Scientist: The target is the Secretion system C-terminal sorting domain-containing protein from Rufibacter sp. DG15C.

Target sequence: MKHFILLVVVCLSFYQLPAQVRKTAPLPTDLKADAKTEAEPLTVSVFPNPTNGVINISLEGFEGKKTDLRIMNVIGNIVYREVVYDPSNHFVKSVDLNKLAKGLYYVKLDAEEYSEVRKVILR

Starting antibody Fv, numbered sequentially along each chain: VH: EVQLVESGGGLVQPGGSLRLSCAASGFTVKYAEMHWVRQAPGKGLEWVAYIHPVLSAKYYADSVKGRFTISADTSKNTAYLQMNSLRAEDTAVYYCARGNDDEENPGNFIVYWGQGTLVTVSS VL: DIQMTQSPSSLSASVGDRVTITCRASQSIDSDLAWYQQKPGKAPKLLIYSASTLQSGVPSRFSGSRSGTDFTLTISSLQPEDFATYYCQQVDRFPFTFGQGTKVEIK

Predicted starting complex, target first:
């Protein structure tokens, strides 16, 4: 049996000390501490609601999160679907619903572990 | 007339399982927003779970994720809450509830409540 | 998760008094706030939805208002039947969290 396994374990021990002791150019520690406790929330807004035809779906904090957007009628039929593979941090999508029947619709939004449903009224 | 009747509450040991039922009448569960809300003895209300069957949408409070499963049997017009790995802090009256169905007011508020079923988790 | 901070936790008041109960949301929830009344041994009852809209059948002495993330339930002239516990609930996004409740006791 060769001793190369023991050498690998010793090498891993050396990697931890230099990186943990030296801070390079991250945000100041006090700002990082505040940022950790105030993690930016994921926010979805759908407006206007009620709408006369066009809605805006605003996504806040979804940067880099593949987002599946579906609009469904009351019996569950999908009337609009879009997958946004790389939304910006302040993403807005306008959807024209003018060709649809007046009434209640659901906007369902799925991104990683985030999931949300909103009601919207088309008048 | 909308009615919600919970059943299936009782005494169960920690680590045990229990399934609550919510028999609905006066509306179709398949197309409704159904909730479970619980209240520990002498304490406030806690939202537990949501289902919209036709949208395939389910949401849970963090305190019950991974342990509780909301479901519906649309042929029986009944919603369920499967509760596994029960803990003493799950002791509560469990209310079945139905969300807003007003097609002119797009809110997620709860309009109809059952009378609740008591779950006691104790050795 | 959005935390709802409700105050006071309890209060005592006389018939005819104006009563004010407040809820503060930890984040913006627009006007997606409901108020419920619960009497001992009973299920909750919806009073106010969308922060300020009175549910059908609820007496006009109840009203709701919003200023930013601060929400207020007001009972303009307290009646004996208003002895109950009151809860706010944010319904903007899951999980739909409640405030801890305000018990109103009639002197």
């Amino acid at each position: 049996m060769k001793h190369f396994i023991l050498l690998v374990v010793v090498c891993l021990s050396f990697y931890q000390l230099p990186a943990q002791v030296r801070k390079t150019a991250p945000l100041p520690t006090d700002l990082k501490a505040d940022a950790k406790t105030e993690a930016e929330p994921l926010t979805v807004s759908v407006f206007p609601n009620p709408t006369n035809g066009v809605i805006n779906i605003s996504l806040e904090g979804f940067e880099g999160k593949k987002t599946d957007l579906r609009i469904m009628n009351v019996i569950g039929n999908i009337v609009y679907r879009e997958v946004v593979y790389d939304p910006s941090n302040h993403f807005v999508k306008s959807v024209d619903l003018n060709k649809l029947a007046k009434g209640l619709y659901y906007v369902k939004l799925d991104a990683e572990e985030y999931s949300e449903v909103r009601k919207v009224i088309l008048r | 007339e909308v009615q919600l009747v919970e059943s299936g509450g009782g005494l169960v040991q920690p680590g045990g399982s229990l399934r609550l039922s919510c028999a609905a009448s006066g509306f179709t569960v398949k197309y409704a927003e159904m909730h479970w809300v619980r209240q520990a003895p002498g304490k406030g209300l806690e939202w537990v779970a949501y289902i919209h069957p036709v949208l395939s949408a389910k949401y849970y409070a963090d305190s019950v994720k991974g342990r509780f499963t909301i479901s519906a049997d649309t042929s029986k017009n009944t919603a369920y809450l499967q509760m596994n790995s029960l803990r003493a802090e799950d002791t509560a009256v469990y209310y079945c509830a139905r969300g807003n169905d007003d097609e002119e007011n797009p809110g997620n508020f709860i309009v109809y409540w059952g009378q609740g079923t008591l779950v006691t988790v104790s050795s | 998760d959005i935390q709802m901070t409700q105050s006071p936790s309890s209060l005592s008041a006389s018939v005819g008094d104006r009563v004010t109960i407040t809820c503060r949301a930890s984040q913006s929830i627009d006007s997606d706030l409901a108020w419920y009344q619960q009497k001992p041994g009973k299920a909750p009852k919806l009073l106010i939805y969308s922060a300020s809209t009175l549910q059908s059948g609820v007496p006009s002495r109840f009203s709701g208002s919003r200023s930013g993330t601060d929400f207020t339930l007001t009972i303009s002239s307290l009646q004996p039947e208003d002895f109950a516990t009151y809860y706010c609930q944010q319904v903007d996004r899951f999980p739909f969290t409640f405030g801890q409740g305000t018990k109103v006791e009639i002197k």

Colleague: All structures and binding effects here are computed, not measured.

Scientist: What does heavy N108D/light F94L do? Heavy N108, in CDR-H3, grazes target K119. Light F94, in CDR-L3, rests against target E116, with a backbone hydrogen bond to it.

Colleague: This mutant is expected to be a weaker binder. Heavy D108 forms a salt bridge with K119, but light L94 hardly reaches E116. That lost grip may outweigh the new charge pair, though the changes come together.

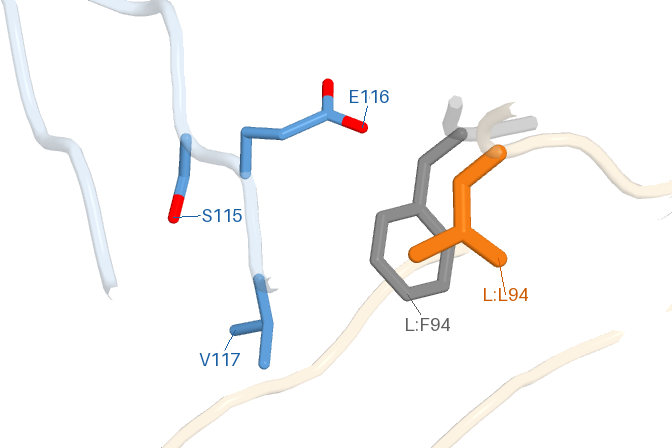
Light F94L beside target S115, E116 and V117, with the old side chain gray, the new one orange and target residues blue. The close-ups each come from a single predicted structure, whose polar contacts are dashed; only those that persist from model to model count as bonds in the text.

Scientist: And heavy Y59F/N108D? Y59, in CDR-H2, lies along target S115, E116 and V117, hydrogen-bonding to S115.

Colleague: Predicted binding is about the same, so we keep the starting design. Heavy F59 retains the packing without the hydrogen bond, and heavy D108 again pairs with target K119. Either both changes matter little or they cancel.

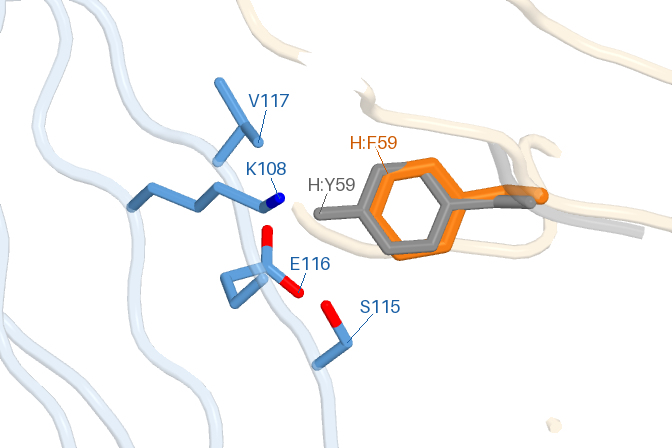
Heavy Y59F with target K108, S115, E116 and V117.

Scientist: Next is heavy E33W/G107R. Both positions hold target K119: E33, in CDR-H1, by a salt bridge, and G107 by a backbone hydrogen bond.

Colleague: The pair is predicted to impair binding severely. Both bonds vanish, and the antibody shifts. Heavy W33 lies against target Y106 and V117, while heavy H52 loses its hold on Y106. Bulky replacements probably disrupt the lysine's site, though neither can be blamed individually.

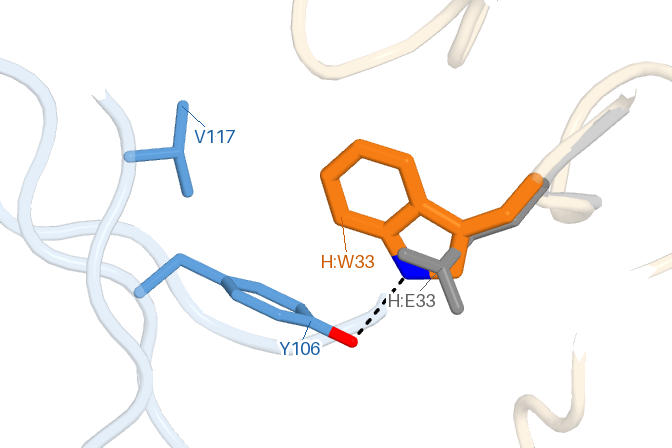
Heavy E33W with target Y106 and V117, the old binder overlaid on the new pose.

Scientist: What about heavy L55F? That CDR-H2 leucine sits against target M72 and Y106.

Colleague: It is expected to be a much weaker binder. The phenylalanine keeps both neighbors and adds target G76, but the pose moves. The ring may be too bulky for this hydrophobic spot.

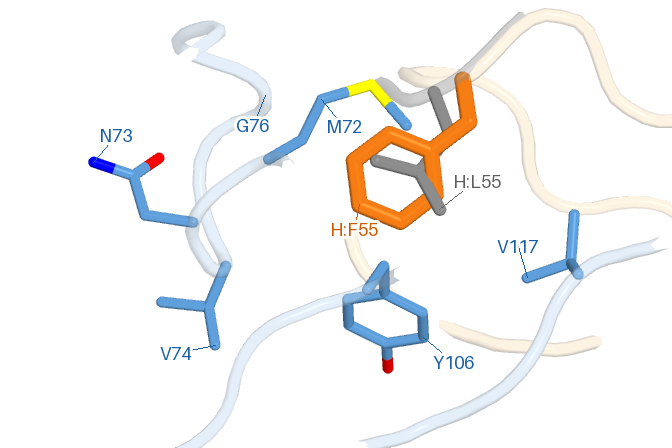
Heavy L55F among target M72, N73, V74, G76, Y106 and V117.

Scientist: Light R93, in CDR-L3, is close to target R118, another positive charge. How does light R93G fare?

Colleague: The change is predicted to diminish binding. The like-charge pairing disappears, the antibody repositions, and the glycine just brushes target E116. The contacts don't explain the loss; perhaps glycine loosens the loop.

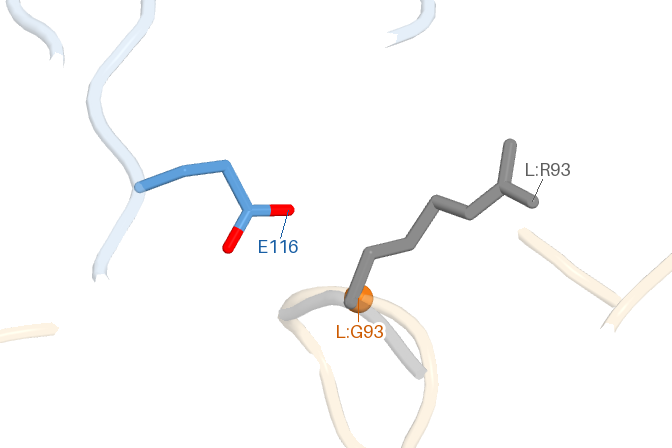
Light R93G near target E116, the old binder overlaid on the new pose.

Scientist: Heavy V54, in CDR-H2, nestles against target loop residues I75 and G76. What happens with V54N?

Colleague: That is predicted to impair binding greatly. No reliable arrangement of the complex emerges, so there are no new contacts to interpret. A polar amide is plausibly a poor partner for this nonpolar stretch.

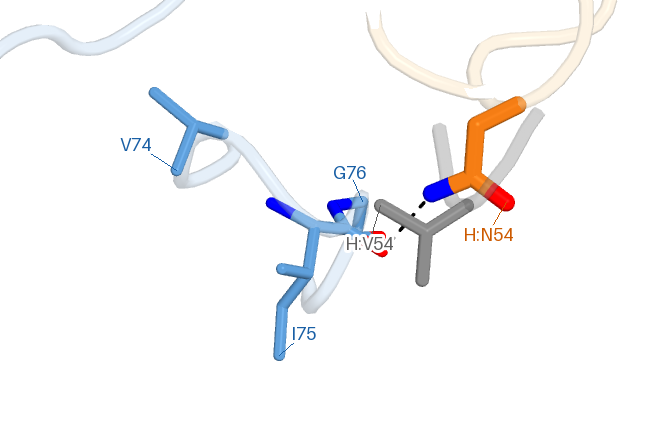
Heavy V54N with target V74, I75 and G76.

Scientist: What about light F94R, replacing the ring that rests on target E116?

Colleague: This one is expected to be a stronger binder, and it becomes the working design. With a shift in pose, the arginine makes a salt bridge to E116 and a hydrogen bond to the backbone of target V117. A long, positive side chain likely complements the glutamate better than a ring does.

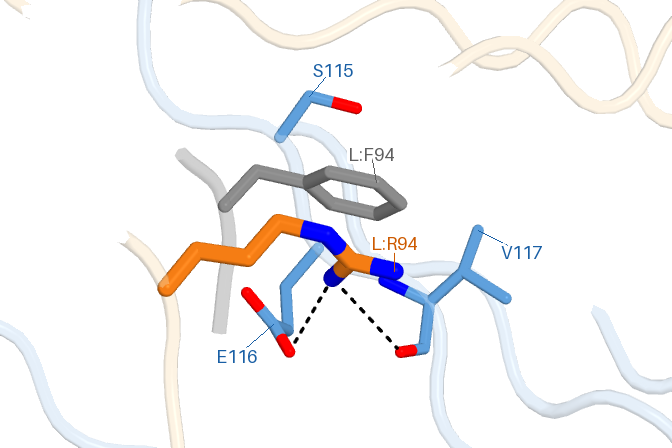
Light F94R beside target S115, E116 and V117.

Scientist: On that background, what does heavy P106S do? The CDR-H3 proline touches target N49, K119 and I121.

Colleague: It is predicted to boost binding, so it joins light F94R in the working design. The serine stays against K119 and I121 and hydrogen-bonds to N49. As the pose adjusts, heavy E103 reaches target V74, while heavy N100 loses its backbone bond to K119. The new hydroxyl and a freer backbone may both help.

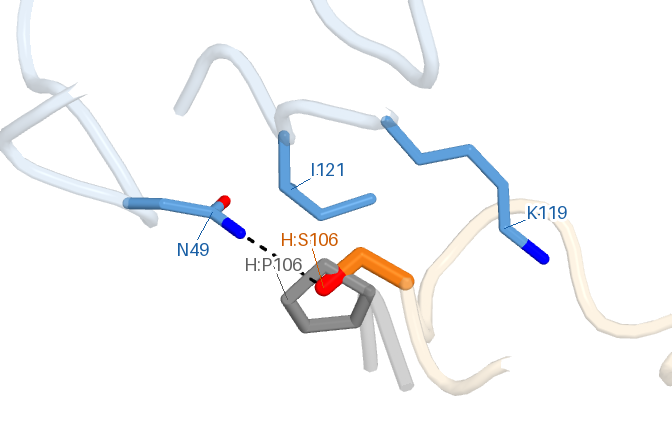
Heavy P106S with target N49, K119 and I121.

Scientist: Heavy Y31, in CDR-H1, leans on target I75. How about Y31N?

Colleague: The mutant is expected to be a weaker binder than the working design. Asparagine only skims target V74 and I75, and is probably too short and polar to cover the isoleucine.

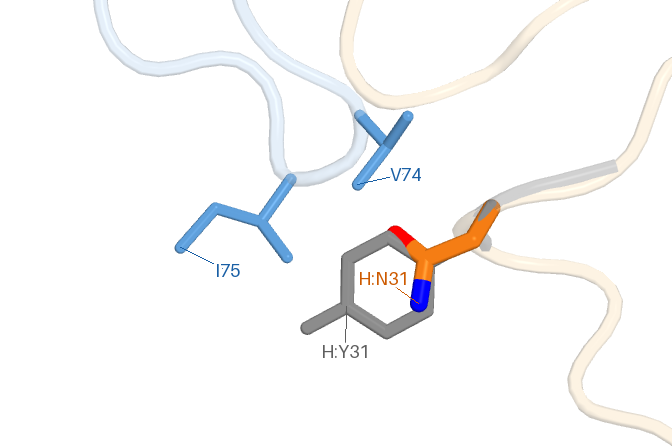
Heavy Y31N near target V74 and I75, the old binder overlaid on the new pose.

Scientist: Then heavy L55N/Y59F? L55 contacts target M72 and Y106. Y59 lies along target S115 through V117, now hydrogen-bonding to the backbone of E116 and V117 as well as to S115.

Colleague: Together they are predicted to diminish binding sharply, and the complex has no trustworthy pose. Y59F appeared in a neutral mutant earlier, which casts suspicion on putting polar asparagine against M72. But the tyrosine has more bonds to lose now, so either change could contribute.

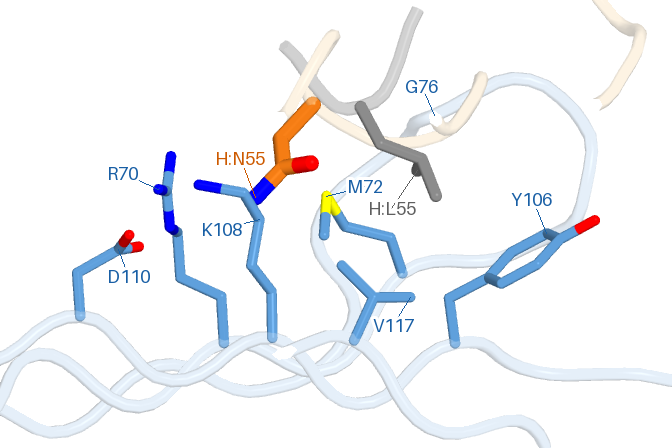
Heavy L55N overlaid on the earlier design's pose, with target R70, M72, G76, Y106, K108, D110 and V117.

Scientist: What of heavy S106P/V111G? S106 bonds to target N49 and touches K119 and I121. V111, also in CDR-H3, has no lasting contact with the target.

Colleague: A much weaker binder is expected. Proline keeps the packing but lacks the N49 bond. Heavy E103 leaves target V74, and heavy Y59 loses its bond to the V117 backbone. Restoring proline undoes an earlier gain, and glycine, which makes no steady contact either, may remove support for the loop.

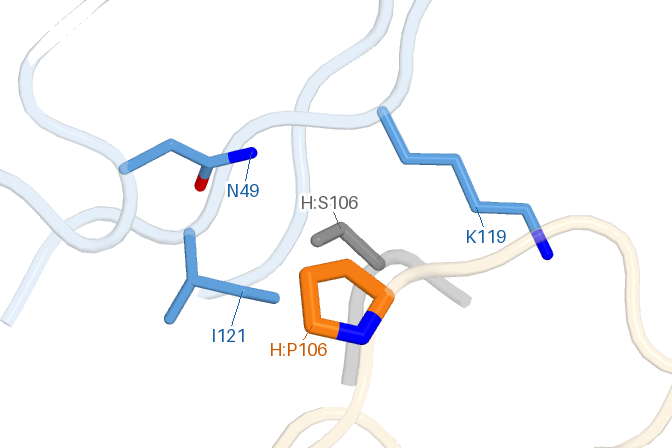
Heavy S106P with target N49, K119 and I121, the old binder overlaid on the new pose.

Scientist: And heavy Y31R, at the tyrosine that leans on target I75?

Colleague: It is predicted to impair binding. Arginine still lies against I75, and heavy L55 gains a backbone bond to target K108, so the contacts offer no clear explanation. Taken with the asparagine result, this suggests that I75 prefers a broad aromatic surface.

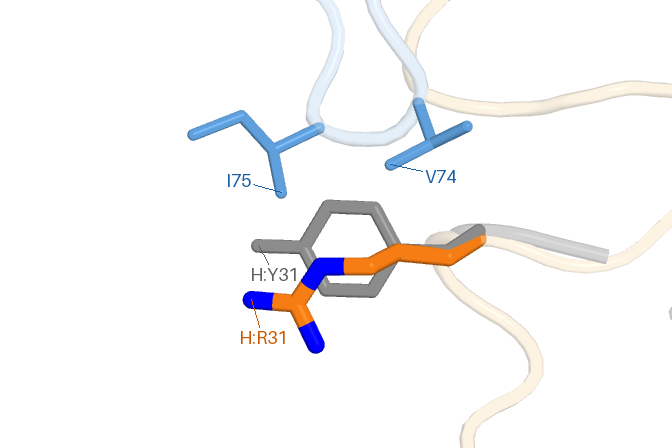
Heavy Y31R beside target V74 and I75.

Scientist: Light R94 has the salt bridge to target E116. What does R94L do?

Colleague: It is predicted to diminish binding greatly. Leucine finds no stable contact, and heavy Y59 loses its packing on E116 and its bonds to target S115 and the V117 backbone. The arginine seems to anchor neighboring contacts too. This also fits leucine being a liability in the first mutant.

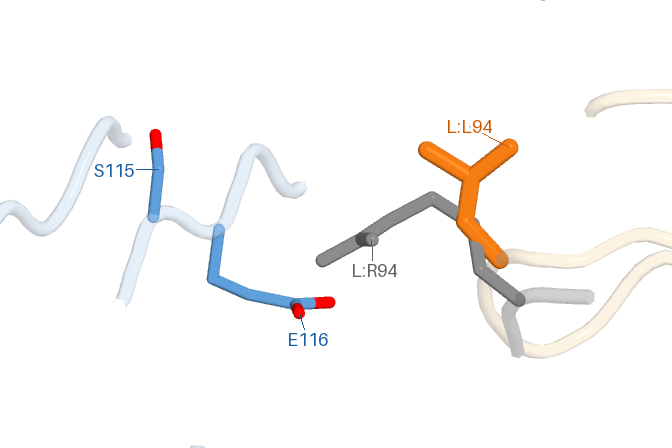
Light R94L near target S115 and E116.

Scientist: How about heavy H52L/A57F, both in CDR-H2? H52 sits against target Y106 and hydrogen-bonds to it, while A57 only grazes target K108 and V117.

Colleague: The pair is predicted to improve binding and enters the working design. Heavy L52 keeps the Y106 contact without the bond, and heavy F57 spreads over target K108, S115, E116 and V117. Heavy L55 also reaches V117, although heavy Y59 lets go of S115 and heavy V54 of G76. The ring plausibly fills space that alanine leaves empty, but neither change is tested alone.

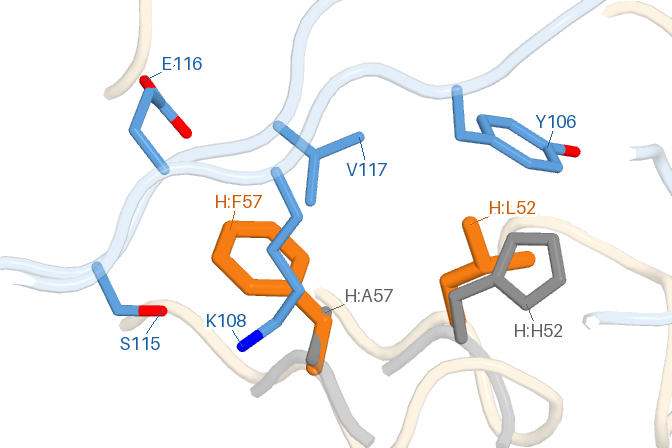
Heavy H52L/A57F with target Y106, K108, S115, E116 and V117.

Scientist: And heavy L55I? The leucine now touches target M72, Y106 and V117.

Colleague: Binding is predicted to be essentially unchanged, so leucine stays. Isoleucine meets the same residues. Given the phenylalanine and asparagine mutants, a medium-sized aliphatic side chain seems to be what fits.

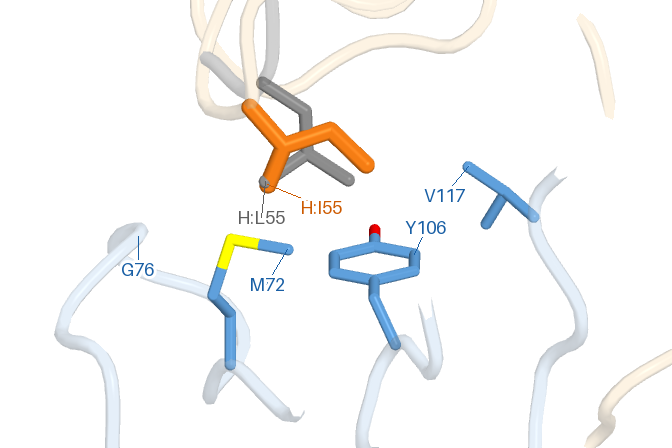
Heavy L55I among target M72, G76, Y106 and V117.

Scientist: Which design comes out best overall?

Colleague: The one carrying heavy H52L/A57F/P106S and light F94R. It is expected to be a far stronger binder than the starting design, and its interface is modelled with confidence.

Final sequence: VH: EVQLVESGGGLVQPGGSLRLSCAASGFTVKYAEMHWVRQAPGKGLEWVAYILPVLSFKYYADSVKGRFTISADTSKNTAYLQMNSLRAEDTAVYYCARGNDDEENSGNFIVYWGQGTLVTVSS VL: DIQMTQSPSSLSASVGDRVTITCRASQSIDSDLAWYQQKPGKAPKLLIYSASTLQSGVPSRFSGSRSGTDFTLTISSLQPEDFATYYCQQVDRRPFTFGQGTKVEIK

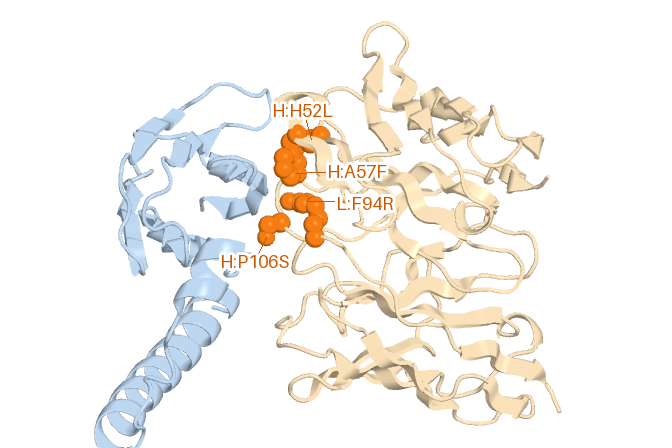
The whole final complex, with the target pale blue, the binder pale orange and the side chains that differ from the start as orange spheres.

Scientist: So what does this target want from a binder?

Colleague: The predictions favor nonpolar cover for target I75, M72, Y106 and V117. That means tyrosine at heavy 31, valine at heavy 54, and leucine or isoleucine at heavy 55. Leucine at heavy 52 and phenylalanine at heavy 57, supported only as a pair, extend that cover.

The polar sites favor matched partners: arginine at light 94 for target E116, serine at heavy 106 for target N49, and heavy E33 with the heavy G107 backbone for target K119. Light D32 and D92 also form salt bridges with target K2 in the final model, though no mutant probes them.

The predictions argue against asparagine or arginine at heavy 31, asparagine at heavy 54, phenylalanine and probably asparagine at heavy 55, and bulky replacements at heavy 33 and 107 together. They also disfavor leucine at light 94 and glycine at light 93, even though that glycine removes an apparent charge conflict.